Reading a nanobody interface on GCN5

An arginine on a loop, next in sequence to a tryptophan, marks this site on the N-acetyltransferase GCN5 from Micromonosporaceae. The binder is a nanobody. Every structure and binding effect here comes from computation rather than experiment.

Target: MTFEIRPAGPADGRAIAEVHRETWAATYTRWIPDVVAAYDVDRSAENWANEAAADSGHLMVAESDGTVLGFACSGPARGDDVDGAGEVYAIYVRPDRHGGGIGRALMADALGWMAGLGQPECILWVVEQSTRSRAFYESVGFRLDEGPGATEPWRGIMTVRYRRPLTKS

Starting nanobody: EVQLVESGGGLVQPGGSLRLSCAASGFFLSYYNMSWVRQAPGKGLEWVSYIEAFIFLDNYADSVKGRFTISRDNSKNTLYLQMNSLRAEDTASYYCARLGHGSLTPEVWGQGTLVTVSS

A model of the two together, with the target as the first chain:
Amino acid sequence: MTFEIRPAGPADGRAIAEVHRETWAATYTRWIPDVVAAYDVDRSAENWANEAAADSGHLMVAESDGTVLGFACSGPARGDDVDGAGEVYAIYVRPDRHGGGIGRALMADALGWMAGLGQPECILWVVEQSTRSRAFYESVGFRLDEGPGATEPWRGIMTVRYRRPLTKS
Amino acid sequence: EVQLVESGGGLVQPGGSLRLSCAASGFFLSYYNMSWVRQAPGKGLEWVSYIEAFIFLDNYADSVKGRFTISRDNSKNTLYLQMNSLRAEDTASYYCARLGHGSLTPEVWGQGTLVTVSS
């Protein structure tokens, strides 16, 4: 399969929202079924279009022949103990396209962008019980953060922070 | 410097409407979970509404559901609270807050704007 990574534009809002909704349903329904059921694709499409238009972070899509297969959104890390780091806020690939290298390509693009800004490391947050997601992040060089700010509840389920260096000294 | 500055409060009659604004500076509002919290005179803090970054779900306290709408405009780095069908019990100082990554715990607060609903 061939695909390319490119910046999202406002016209991608619906496609991003559909990937987000589909992936959320596949990933989180067992834990937060009411949140998944409440996901409003039309509203989310508008919001993703606005994120793309704002150009305030790094919003990228994986595309093949005009079809968006996945996306990633990145920017400055959130948290006092990770000042100066970058963060992958979201990375999702359509469930029927897993295993084709799209997730790794989106991550490589995000990490390259952060390294280009001179950021020393990247963080992300993941649901503690999501063994598939954690295994993926570990496979691309992230390690579980065991520091005191590195766990946080989200909608009644625990999230954990992962970190990865971006430069070697 | 990270700052949140609320505006738009005032005196309004029952049944009226107001729109509160919260201008953010020193960070990009689109990356953070954001909330409105209010404090009626002599009372504790009461959560009103929040909007999550990236999943764009907005949530409301039962007391305001159907009457209040949280929104944001990323191009202006501004959070809004549209308040319709106001009641005397909505009288409070309204605060904008930046929340932690996955928690509903406020980390940065604005100064507040007073809303008074009175005949």

Numbering is sequential along each chain, not by an antibody scheme. Substitutions are always in the nanobody, and each mutant is made from and compared with the working design, the best so far.

Q: What does S103L do in CDR3?

A: The mutant ranks about level and is set aside. Serine's backbone hydrogen bond to target P153 gives way to leucine resting against target W154, perhaps an even trade.

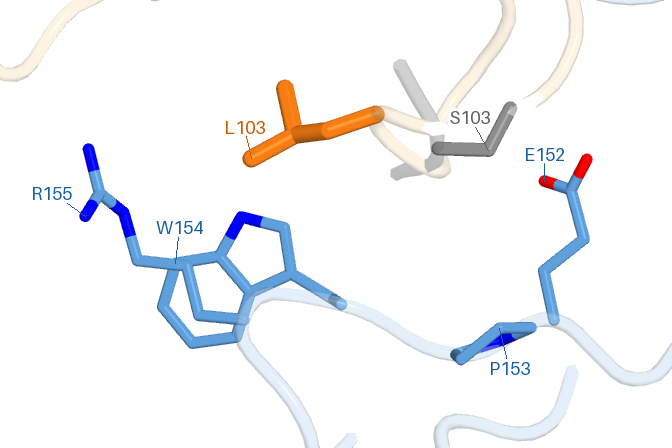
S103L beside target P153 and W154, with the old side chain gray, the new one orange and target residues blue. Dashes in these pictures mark polar contacts in a single prediction; the text follows the consensus of the predictions, so the two can differ.

Q: How does Y32T fare in CDR1?

A: The modelled interaction holds steady, so tyrosine stays. Its ring lies against target R78, which threonine only grazes. A new hydrogen bond from framework N74 to target N47 may help compensate.

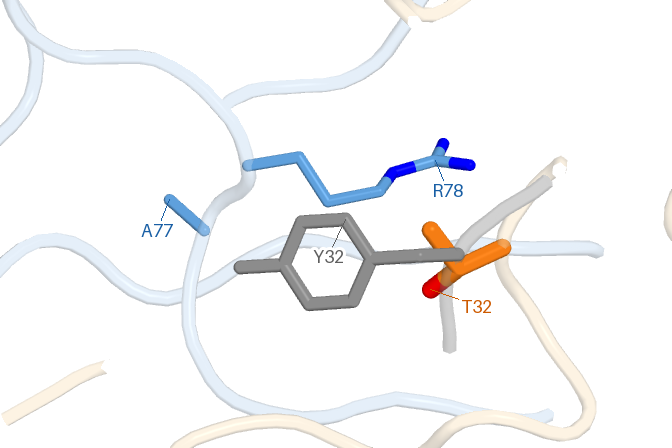
Y32T near target A77 and R78.

Q: What follows from Y50F in CDR2?

A: The ranking hardly moves, and Y50 remains. Removing the hydroxyl ends a hydrogen bond to target R155, which seems dispensable, perhaps because nanobody E52 already pairs with that arginine.

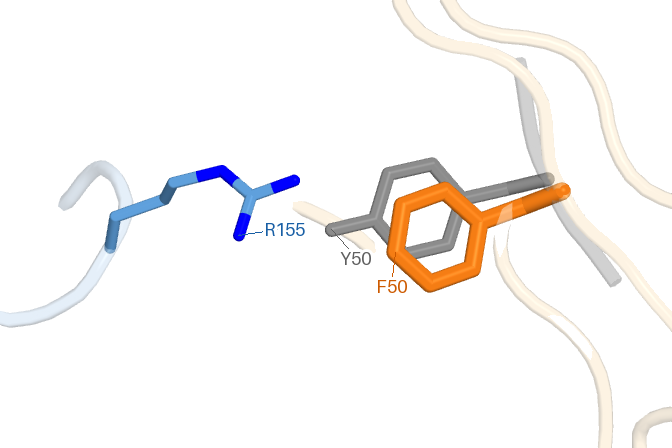
Y50F beside target R155.

Q: What about G102N in CDR3?

A: It ranks much the same and is not kept. Glycine skims the target from E152 to R155, whereas asparagine hydrogen-bonds to E152 and T159. Nanobody E52 loses its bond to target W154, possibly cancelling the gain.

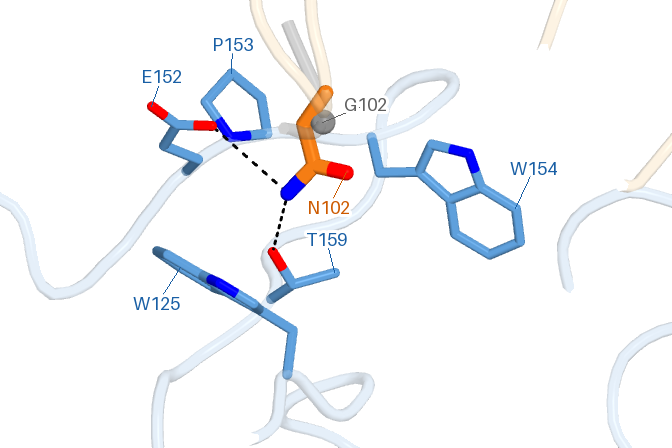
G102N among target E152, W154 and T159.

Q: How do F28H in CDR1 and S103R in CDR3 act together?

A: The modelled interaction is essentially unchanged, and neither is adopted. Histidine touches target S56 as phenylalanine does. Arginine forms a salt bridge with target E152, but the backbone bond to P153 disappears.

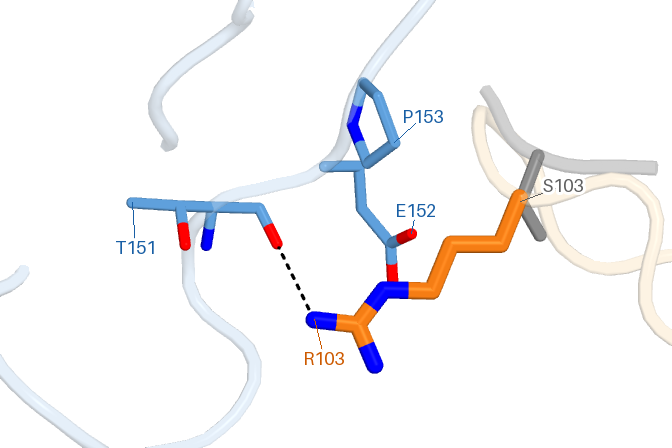
S103R near target E152 and P153.

Q: What comes of S30N in CDR1 with L104G in CDR3?

A: The pair ranks higher and becomes the working design. Asparagine preserves serine's hydrogen bond to target E51. Leucine has no lasting contact, while glycine brushes target E152 and P153, and nanobody H101 gains a hydrogen bond to target T159. Glycine may let the loop settle closer, but neither substitution can be credited alone.

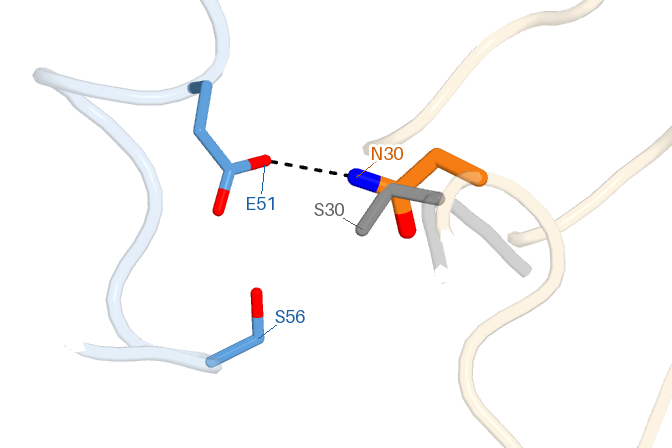
S30N beside target E51 and S56.

Q: What is the effect of Y32A?

A: The modelled interaction gets weaker, so Y32 is retained. Alanine loses touch with target R78, and neighboring nanobody Y31 loses a hydrogen bond to target S56. Since threonine is tolerated in the starting design, the position may need some bulk rather than a ring specifically.

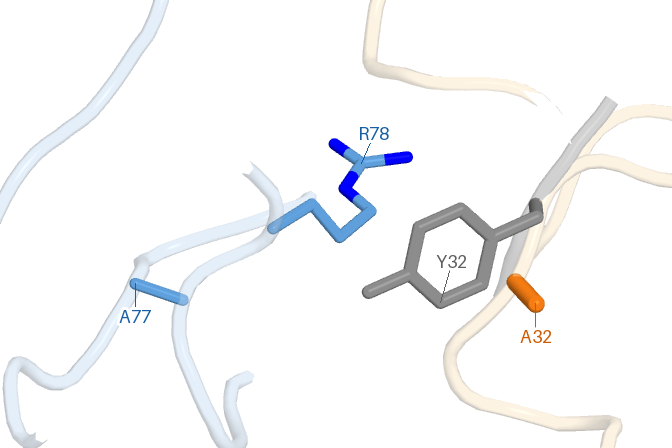
Y32A near target A77 and R78.

Q: How does F54Y in CDR2 combine with H101I in CDR3?

A: This mutant ranks far lower and is dropped. Beforehand, F54 nestles against target W48 and Y89, and H101 meets target W125 and T159. Afterwards, the model cannot place the nanobody reliably. An added hydroxyl might crowd the aromatic pocket, or isoleucine might suit its surface poorly, but the cause is unresolved.

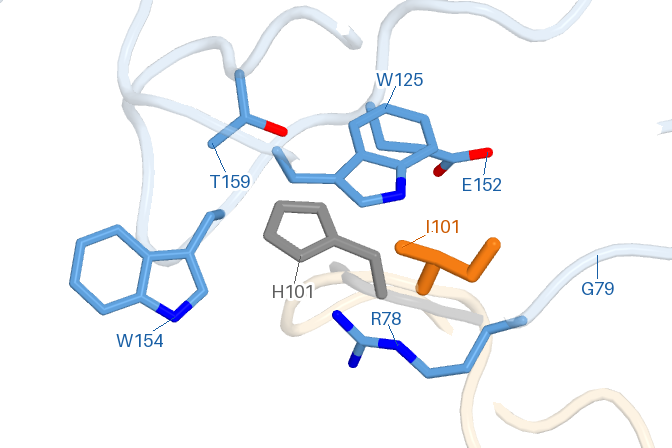
H101I with target W125, E152 and T159.

Q: What happens with Y31F in CDR1?

A: The rank stays about even, and tyrosine remains. Phenylalanine gives up hydrogen bonds to target E51, S56 and G57, yet keeps contact with S56 and Y89 and the backbone bond to R78. The ring apparently matters more than the hydroxyl.

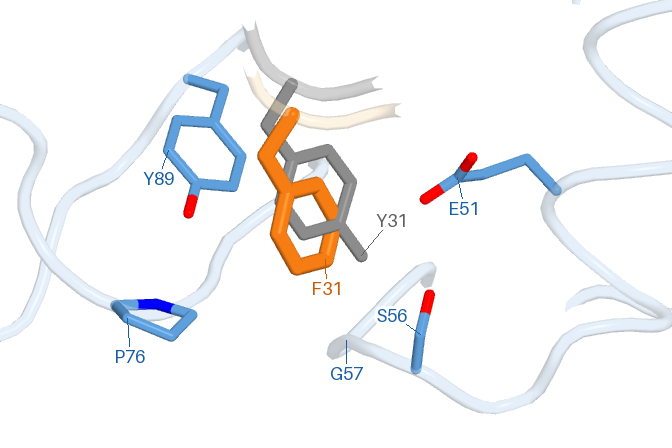
Y31F among target E51, S56 and Y89.

Q: What do D58E in CDR2 and H101F do?

A: Together they leave the modelled interaction about where it is, and neither carries forward. Glutamate maintains aspartate's salt bridge to target R43. Phenylalanine still meets target W125 and reaches R78 and E152, perhaps offsetting histidine's lost hydrogen bond to T159.

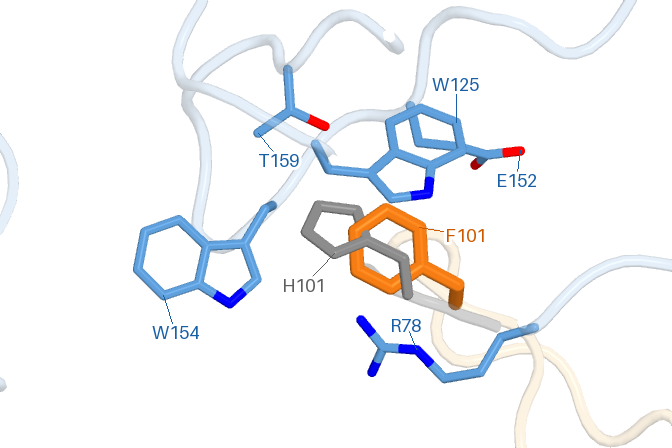
H101F near target R78, W125 and E152.

Q: Where does Y31N rank?

A: Far lower, so it is discarded. Asparagine retains the backbone bond to target R78 and contact with Y89, but loses E51, S56 and G57. As phenylalanine is tolerated without the hydroxyl's bonds, the missing ring is the likelier problem.

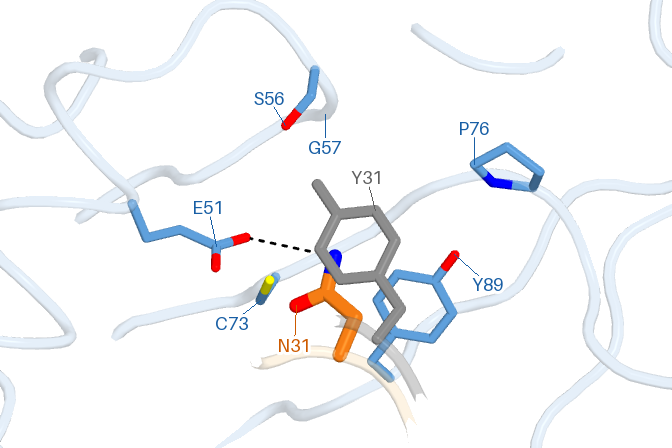
Y31N with target E51, S56 and Y89.

Q: What does F56W bring to CDR2?

A: The modelled interaction gets stronger, and tryptophan joins the working design. Phenylalanine leans on target N47, while tryptophan spreads across R43, S44, N47 and W48, keeping the backbone bond to R43. The larger ring probably covers this helix face more fully.

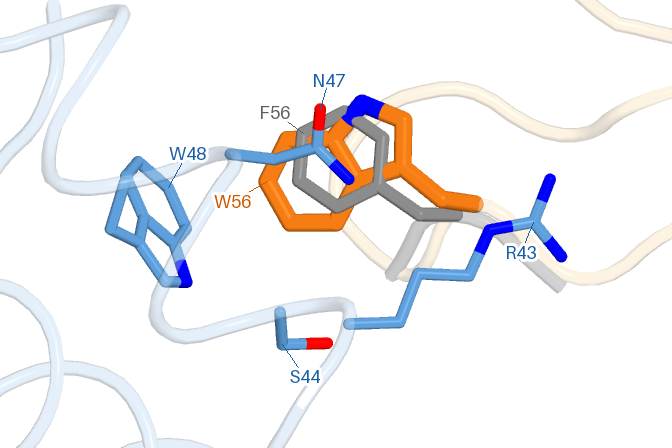
F56W against target R43, S44, N47 and W48.

Q: How does G104R turn out?

A: It ranks lower, and glycine stays. In place of glycine's light touch on target E152 and P153, arginine brings a positive charge close to target R155. Repulsion is plausible, as is a cost from lost loop flexibility.

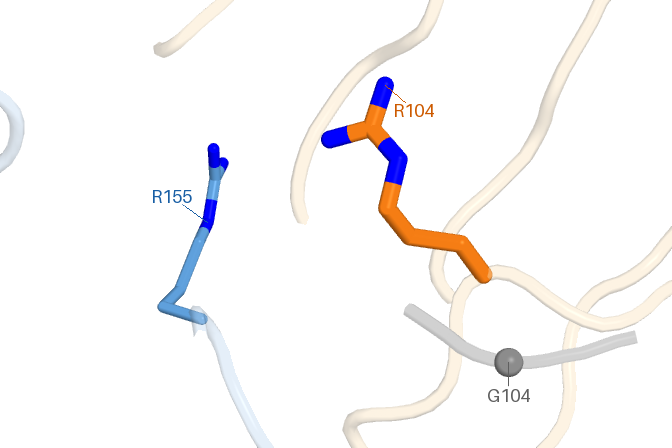
G104R near target R155, with the old binder laid onto the new pose.

Q: What changes with E52D in CDR2?

A: The ranking is much the same, so E52 remains. Aspartate keeps the salt bridge to target R155 and the hydrogen bond to W154, though it nestles less against that ring. The carboxylate seems to count more than its reach.

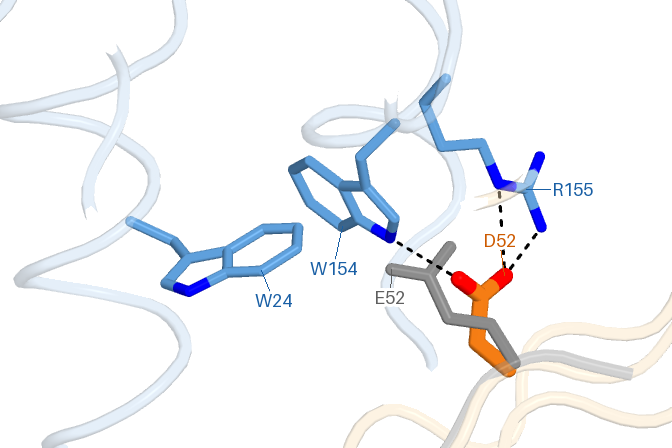
E52D among target W24, W154 and R155.

Q: What results from Y31H?

A: A stronger modelled interaction makes this the working design. Histidine gives up tyrosine's hydrogen bonds to target S56 and G57, keeps those to E51 and R78, and adds one to Y89 while still lying against S56 and Y89. A compact ring with its own polar atoms may offer both flat contact and well-placed bonds.

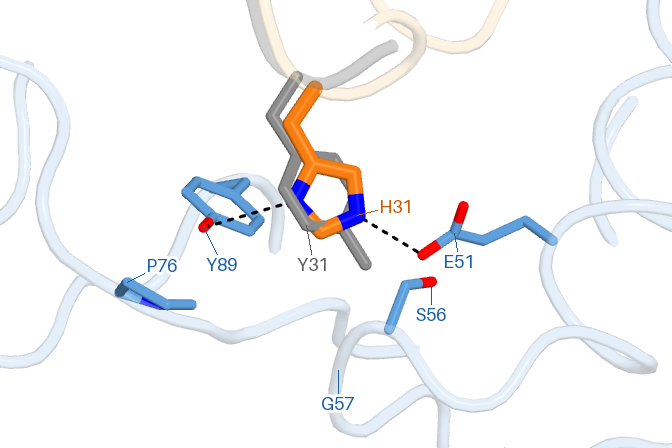
Y31H among target E51, S56 and Y89.

Q: What about N59Q in CDR2 with G104I?

A: The combination ranks lower and is left behind. Glutamine hydrogen-bonds to target R155 just as asparagine does. Isoleucine presses against target P153, which glycine only brushes, while nanobody H101 loses snug contact with target T159. Bulk at 104 may shift the loop, though this pairing cannot separate the two substitutions.

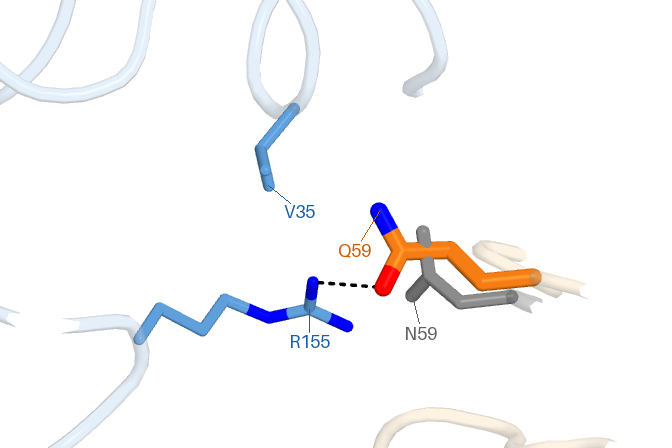
N59Q with target V35 and R155.

The best design overall carries S30N, Y31H, F56W and L104G, and it ranks far higher than the start, with a confidently predicted interface.

Final nanobody: EVQLVESGGGLVQPGGSLRLSCAASGFFLNHYNMSWVRQAPGKGLEWVSYIEAFIWLDNYADSVKGRFTISRDNSKNTLYLQMNSLRAEDTASYYCARLGHGSGTPEVWGQGTLVTVSS

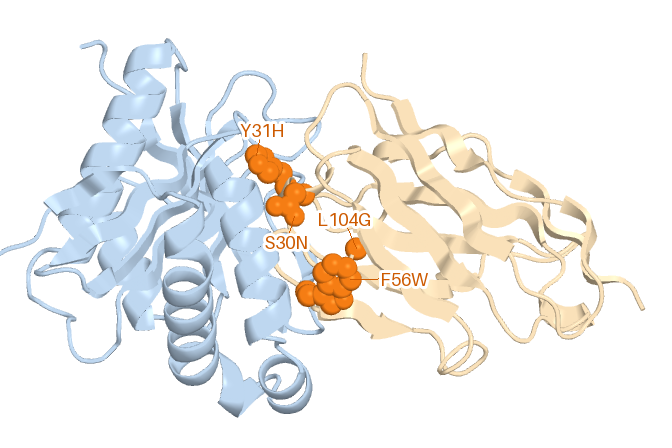
The final complex, with the target pale blue, the binder pale orange and side chains that differ from the start as orange spheres.

The predictions favor a nanobody whose CDR2 covers the target's aromatic and helical surface: F54 against W48 and Y89, I55 against H20 and W24, and a large ring at 56, preferably tryptophan, by R43. An acid of either length at nanobody position 52 suits target W154 and R155.

In CDR1, they favor a hydrogen-bonding side chain at 30 facing target E51, a ring at 31 against target Y89, with histidine the best tried, and something larger than alanine at 32 beside target R78. In CDR3, they favor keeping a ring at 101 against target W125 and glycine at 104, although the glycine's gain is seen only together with S30N.

The predictions argue against asparagine at 31, alanine at 32, arginine at 104 near target R155, and the pairings F54Y with H101I and N59Q with G104I. An extra hydrogen bond or salt bridge is no guarantee of stronger predicted binding when another contact is given up for it.